# Substitutions in a nanobody against RelE

The target is the bacterial mRNA interferase RelE: MTYSLKFHEKALKEWKTLGEPIKTQLKKKLAERLENPHVQADRLSRFSTALYKIKLRSVGYRLVYEVNDDEITVLVLSVGKRDKLQVYENAINRIN

The starting nanobody, numbered sequentially along its chain: EVQLVESGGGLVQAGGSLRLSCVASGITVDDNLLAWYRQPPGNERDWVATIYDDLILYADSVKGRFTVSRDNAKNTLYLQMNSLEPEDTATYYCWDNQNKIWGQGTLVTVSS

Here is the predicted structure of the unmutated complex.
Amino acid sequence: MTYSLKFHEKALKEWKTLGEPIKTQLKKKLAERLENPHVQADRLSRFSTALYKIKLRSVGYRLVYEVNDDEITVLVLSVGKRDKLQVYENAINRIN
Amino acid sequence: EVQLVESGGGLVQAGGSLRLSCVASGITVDDNLLAWYRQPPGNERDWVATIYDDLILYADSVKGRFTVSRDNAKNTLYLQMNSLEPEDTATYYCWDNQNKIWGQGTLVTVSS
């Protein structure tokens, strides 16, 4: 079962600013997550909305997504290089 | 006003090919994240493919058989469908992520 991919409008703007090597790595990981989006090691919260991260360790980039199992959707909420807290705060502020 | 209009659907034998078109107005196809979905008869709408800038992703069920592309001059999104199987029978929809707008759909029927 493949989950559909959607982006928050602010996450699209952040995606546009990424360099090509970063985009290439994130695309590969996103494709994997659309097949299996619930990766417990990368879950950000246990009692709130199902949020997960994708980490590009060597370059310090993060992508945060929300999983909606009822809609079978992966929603990208934020992506960025900044310190880890900003990308996570951005994602949390975008879920409502 | 944003509109998406799909065309190119029809009846095709298994193993055949079709190319679907989604003509956009009110947006430009290179500025927005666009996607193809399909709804098999009596089922929910399933994601097929996404294109945004250099981000191109496919559902596993269509990988290697379907290709999404766009023509910026015609403001059109395409879905080339090859090696069609009866399981590909569905109404195919174009979707615009930013405006959350669907097209009206085009029916593809694959006969065995």
């Amino acid at each position: 079962m493949t989950y559909s991919l959607k982006f928050h409008e602010k996450a699209l703007k952040e995606w546009k600013t990424l360099g090509e090597p970063i985009k290439t790595q994130l695309k590969k990981k996103l494709a994997e997550r659309l097949e299996n989006p619930h990766v417990q090691a990368d879950r950000l919260s246990r009692f709130s909305t199902a949020l997960y991260k994708i980490k590009l360790r060597s370059v310090g980039y993060r992508l945060v997504y929300e999983v909606n199992d009822d809609e079978i959707t992966v929603l990208v909420l934020s992506v960025g290089k900044r310190d880890k807290l900003q990308v996570y705060e951005n994602a949390i502020n975008r879920i409502n | 006003e944003v509109q998406l209009v799909e065309s190119g659907g029809g009846l095709v034998q298994a193993g055949g090919s079709l190319r679907l078109s989604c003509v956009a107005s009110g947006i430009t196809v290179d500025d927005n994240l666009l996607a193809w979905y399909r709804q098999p008869p009596g089922n929910e709408r399933d994601w097929v493919a996404t294109i945004y800038d250099d981000l191109i992703l496919y559902a596993d069920s269509v990988k290697g058989r379907f290709t999404v592309s766009r023509d910026n001059a015609k403001n059109t999104l395409y879905l080339q469908m090859n090696s069609l199987e009866p399981e590909d029978t569905a109404t195919y929809y174009c979707w615009d992520n930013q405006n959350k707008i669907w097209g009206q759909g085009t029916l593809v029927t694959v006969s065995s």

All structures and binding effects here come from computation, not measurement.

1. The first variant makes the substitution D54E in CDR2 of the starting nanobody, our initial template. D54 forms a salt bridge with target K23 and a backbone hydrogen bond to target K27, close to the like-charged target E20. Under D54E, predicted binding is worse, so the template stays. E54 keeps the salt bridge and rests against K23 but loses the bond to K27, which may explain the decline in this setting.

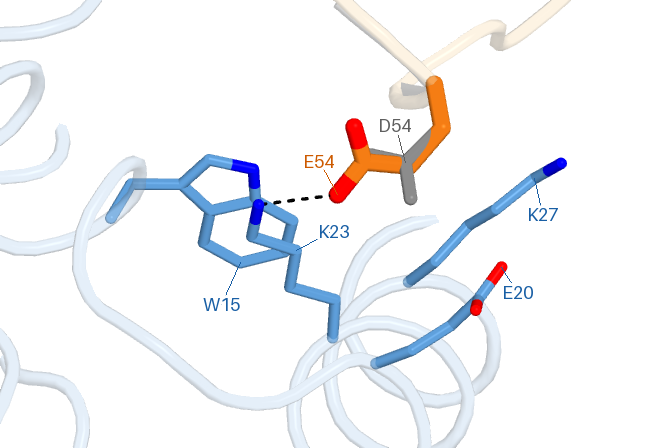
D54E is shown with the old side chain gray, the new one orange, and target W15, E20, K23 and K27 blue. In every panel, a dashed line is a polar contact in that particular model; some don't hold up in repeat predictions, and the text doesn't count them.

2. Next come D31S in CDR1 and Y52K in CDR2. D31 only grazes target K16, while Y52 lies against the target's helical residues L12, W15 and K16. For this variant, the predicted strength of binding shrinks sharply, and neither substitution is kept. No reliable bound arrangement emerges. A lysine may be a poor replacement for a ring beside hydrophobic and positive residues, but the two effects cannot be separated.

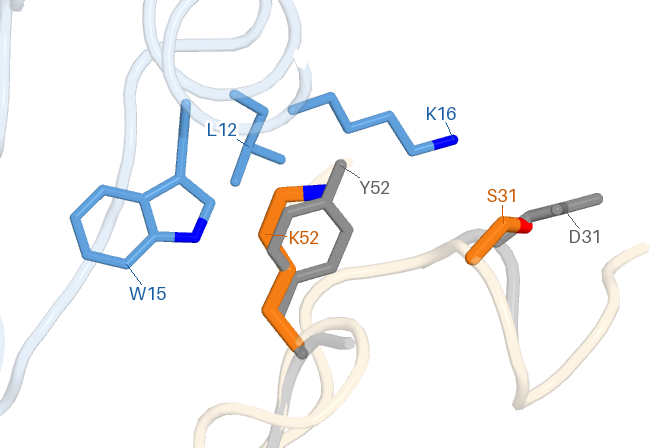
Y52K and D31S are laid onto the template's pose beside target L12, W15 and K16.

3. L57Y changes a CDR2 leucine that touches target A31. For the L57Y variant, the modelled interface binds far better, and it becomes the template. Y57 reaches target L5, A31 and L34 and hydrogen-bonds to the backbone of target K27. Its ring probably covers this hydrophobic patch more fully while its hydroxyl finds a polar partner. Elsewhere, framework packing shifts, and nanobody D53 and D60 gain hydrogen bonds to target W15 and T2, respectively.

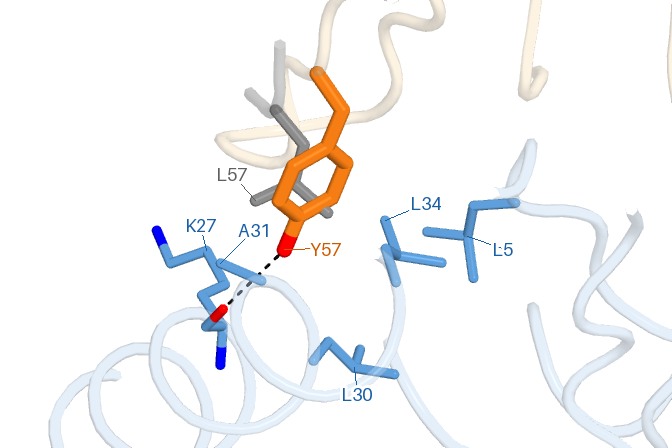
L57Y is shown among target L5, K27, L30, A31 and L34.

4. Y52N and Y57I replace the CDR2 rings that rest on target L12, W15 and K16 and on target L5, A31 and L34. Under this pair, computed binding is much worse, and the template keeps both tyrosines. N52 scarcely reaches L12 and W15. I57 still meets A31 and L34 but loses L5 and the bond to target K27, and nanobody D53 loses its links to target W15 and K23. Either smaller side chain could be loosening the loop's fit.

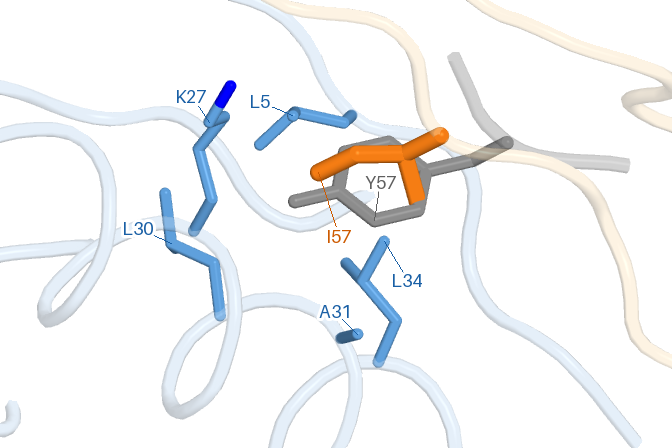
Y57I appears with target L5, K27, L30, A31 and L34.

5. D30S in CDR1 is combined with D54E. D30 has no steady target contact, while D54 now forms a salt bridge with target K27, near target E20. For this variant, the expected strength of binding grows, and both substitutions enter the template. S30 brushes target K16, and E54 lies against target K23 with a backbone hydrogen bond to K27. Because D54E alone was unfavorable earlier, the gain may come from D30S, from the setting created by Y57, or from both.

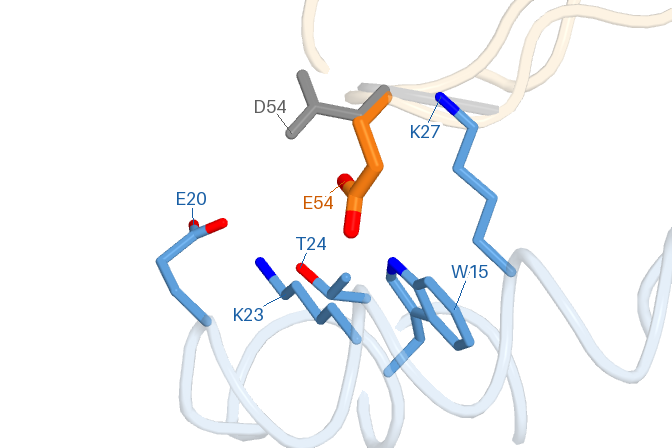
D54E is drawn beside target W15, E20, K23, T24 and K27.

6. L33Y and Y52I alter CDR1 and CDR2 together. L33 touches target F7 and L12, while Y52 contacts target L12, W15 and K16 and hydrogen-bonds to the L12 backbone. The resulting interface is predicted to bind far worse, so the template stands. The variant cannot be placed with confidence. Tyrosine may crowd position 33, and isoleucine supplies neither ring nor hydroxyl at 52.

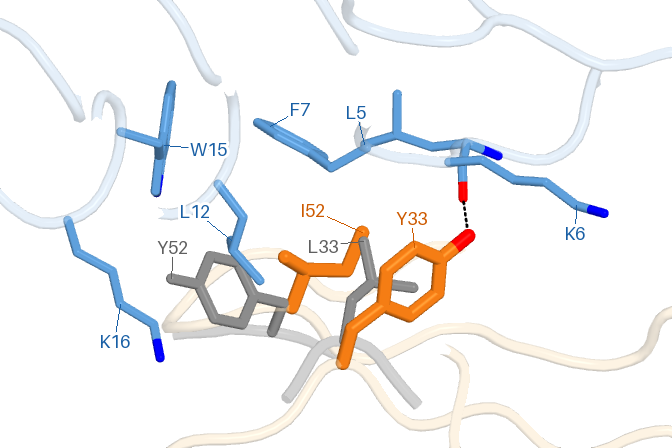
L33Y and Y52I are shown with target L5, K6, F7, L12, W15 and K16.

7. This variant carries D53W in CDR2 and N97L in CDR3. D53 hydrogen-bonds to target W15 and pairs with the charge of target K23, while N97 hydrogen-bonds to the backbone of target F7. Under these substitutions, predicted binding is much worse, and both are dropped. There is no dependable complex to inspect, but exchanging polar groups for hydrophobic bulk plausibly removes those interactions.

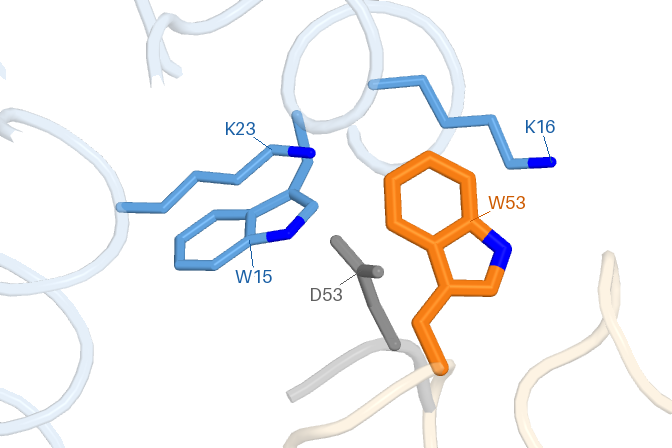
D53W is overlaid on the template's pose near target W15, K16 and K23.

8. D31G and L33V trim CDR1, where D31 now forms a salt bridge with target K16 and L33 meets target F7 and L12. For this variant, the computed strength of binding falls steeply, and the template is unchanged. The binding geometry is uncertain. Glycine removes a charge and adds flexibility, while valine has less reach than leucine, so either could contribute.

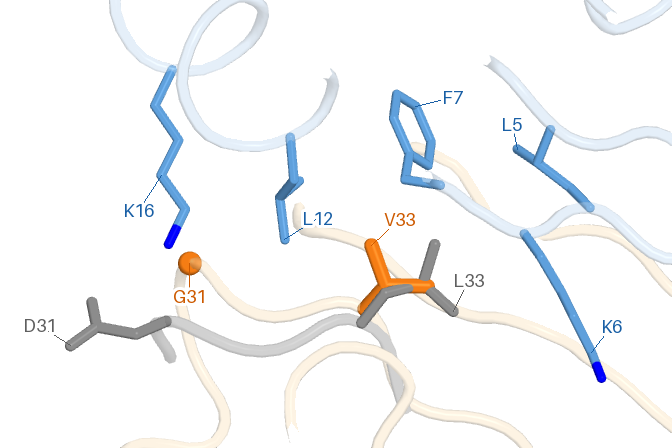
L33V and D31G appear beside target L5, K6, F7, L12 and K16.

9. E54R reverses the charge of a nanobody residue that sits near target E20, touches target K23 and makes a backbone hydrogen bond to target K27. For the E54R variant, the modelled interface binds about the same, so E54 stays. R54 keeps the K23 and K27 contacts and adds a salt bridge with E20 and a hydrogen bond to target T24. However, nanobody L33 loses its packing against target L12, as does Y52 against target K16, perhaps offsetting the better charge match.

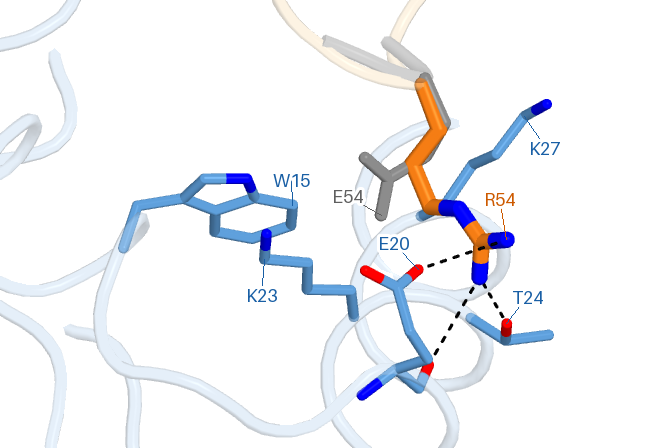
E54R is shown among target W15, E20, K23, T24 and K27.

10. D53T and Y57A both lie in CDR2. D53 engages target W15 and K23, while Y57 covers target L5, A31 and L34 and bonds to the target's K27 backbone. Under this pair, expected binding is far worse, and neither is carried forward. No trustworthy pose is found. Alanine probably leaves the hydrophobic patch uncovered, and threonine cannot form a salt bridge, though their separate costs are unknown.

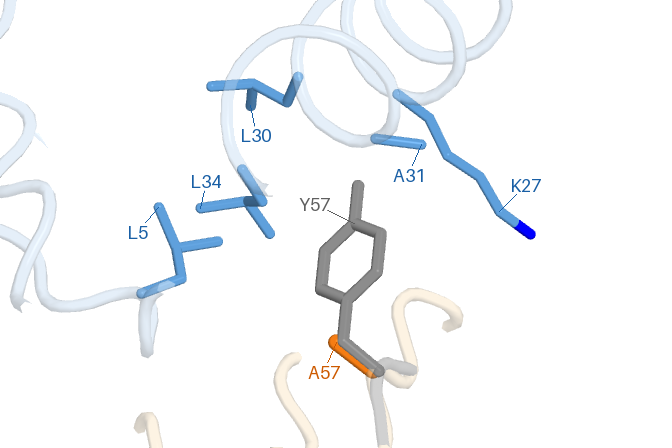
Y57A is laid onto the template's pose with target L5, K27, L30, A31 and L34.

11. E54K accompanies N97F. Nanobody E54 contacts target K23 and K27, and N97 bonds to the backbone of target F7. For this variant, the predicted strength of binding shrinks greatly, leaving the template as it is. Its contacts cannot be read reliably. Since position 54 tolerates a positive arginine, suspicion leans toward phenylalanine, whose side chain cannot make the hydrogen bond, although lysine may also contribute.

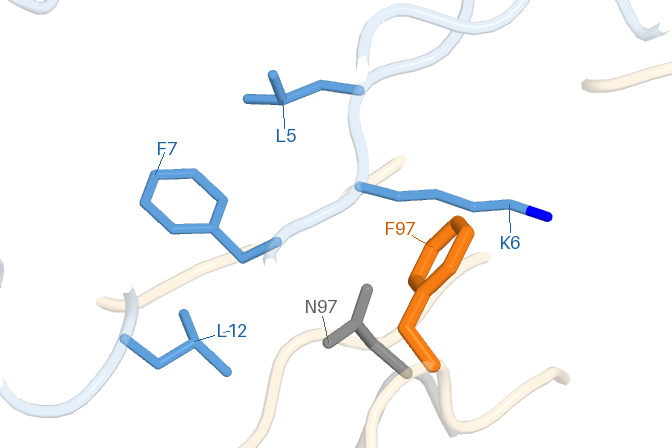
N97F is superimposed on the template's pose beside target L5, K6, F7 and L12.

12. D31P replaces the CDR1 aspartate that pairs with target K16. For the D31P variant, the interface is computed to bind far worse, and D31 remains. The nanobody finds no convincing position on the target. Proline removes the charge and also restricts the backbone, so the cause could be the lost salt bridge, a distorted loop or both.

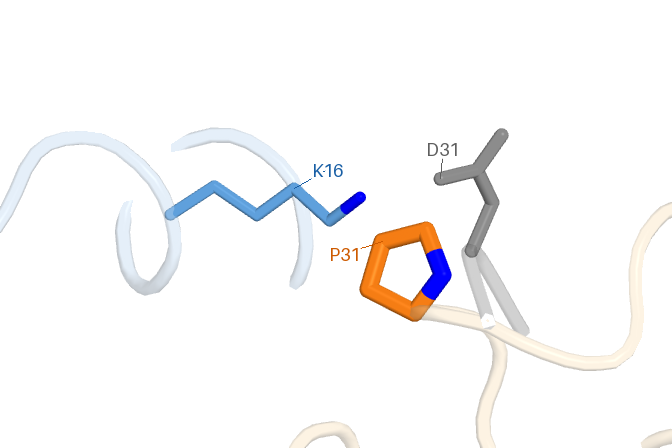
D31P is placed on the template's pose next to target K16.

13. N97Q lengthens the CDR3 side chain that hydrogen-bonds to the backbone of target F7. Under N97Q, predicted binding is better, and this variant becomes the template. Q97 preserves that bond and also packs against K6 and F7 on the target's strand. The extra methylene seems to add contact while keeping the amide in reach. Elsewhere, nanobody Y52 gains target F7 and nanobody D60 engages target M1 and T2 further, though nanobody L33 leaves target L12.

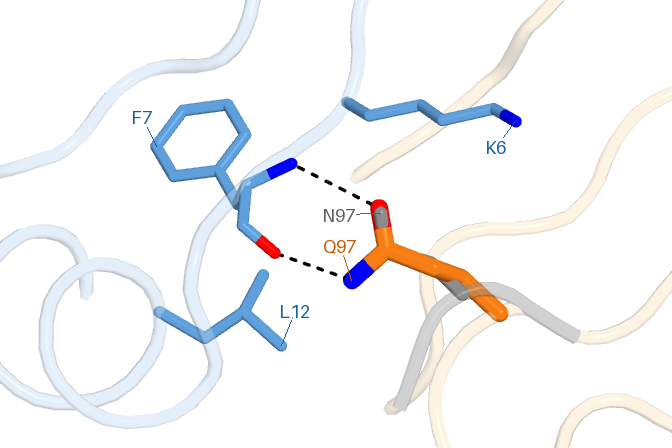
N97Q is drawn with target K6, F7 and L12.

14. D31N is paired with Y57L, which restores the original leucine. In this template D31 only skims target K16, while Y57 holds target L5, A31, L34 and the K27 backbone. For this variant, the modelled strength of binding drops sharply, and the template is retained. N31 still skims K16. L57 touches K27, A31 and L34 but lacks the hydrogen bond and the L5 contact, and nanobody D53 loses its bond to target W15. Given the effect of L57Y alone, losing tyrosine is the likelier cause.

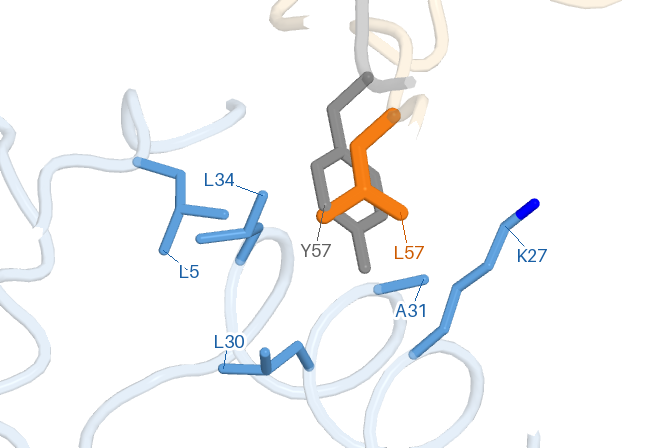
Y57L appears among target L5, K27, L30, A31 and L34.

15. L55P changes a CDR2 leucine nestled among target F7, W15, K27 and L30. For the L55P variant, the interface is expected to bind much worse, so L55 stays. No well-defined complex results. Proline probably fills this largely hydrophobic site poorly and may also bend the loop that presents the neighboring contacts.

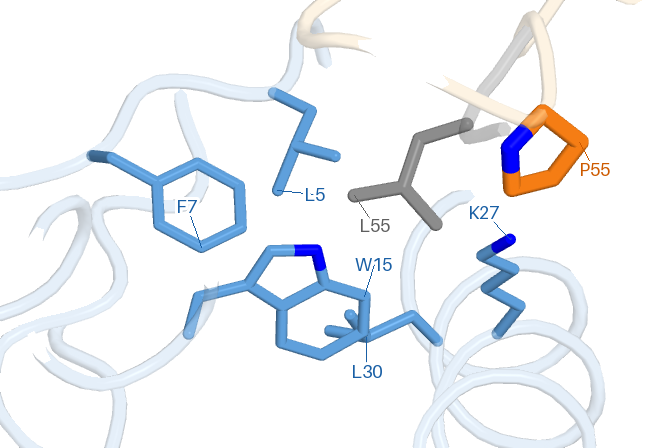
L55P is shown beside target L5, F7, W15, K27 and L30.

16. E54N in CDR2 comes with Q98F in CDR3. E54 contacts target K23 and K27, and Q98 leans on target L12. Under these substitutions, computed binding is far worse, and both are discarded. The pose is too uncertain for contacts to explain the loss or assign it to either change.

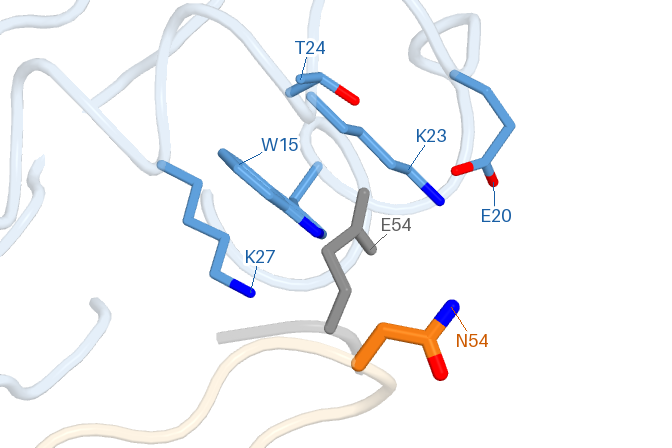
E54N is overlaid on the template's pose near target W15, E20, K23, T24 and K27.

The best design is variant 13, which carries D30S, D54E, L57Y and N97Q and is predicted to bind far better than the start: EVQLVESGGGLVQAGGSLRLSCVASGITVSDNLLAWYRQPPGNERDWVATIYDELIYYADSVKGRFTVSRDNAKNTLYLQMNSLEPEDTATYYCWDQQNKIWGQGTLVTVSS

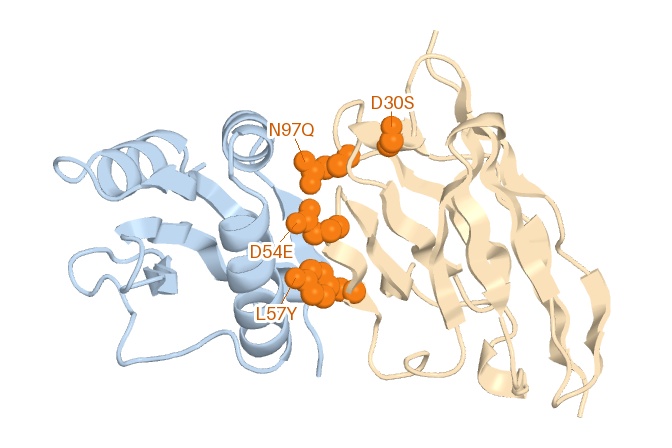
The final complex shows the target in pale blue and the nanobody in pale orange, with side chains that differ from the start as orange spheres.

Against RelE, the predictions favor a binder that covers the hydrophobic surface formed by the target's strand and helices while hydrogen-bonding to exposed backbone. The clearest preferences are tyrosine at binder position 57, leucine over proline at 55, and glutamine at 97 beside target F7. They also favor keeping binder L33, the aromatic Y52 and the acidic D53, though that evidence comes from paired substitutions. Binder W47, D60, K63 and W95 add contacts, but their preferences are untested. Position 54 accepts glutamate or arginine, so a new salt bridge need not improve predicted binding. The predictions argue against proline at 31 or 55 and, less directly, against smaller side chains at 52 or 57 and hydrophobic ones at 53 or 97.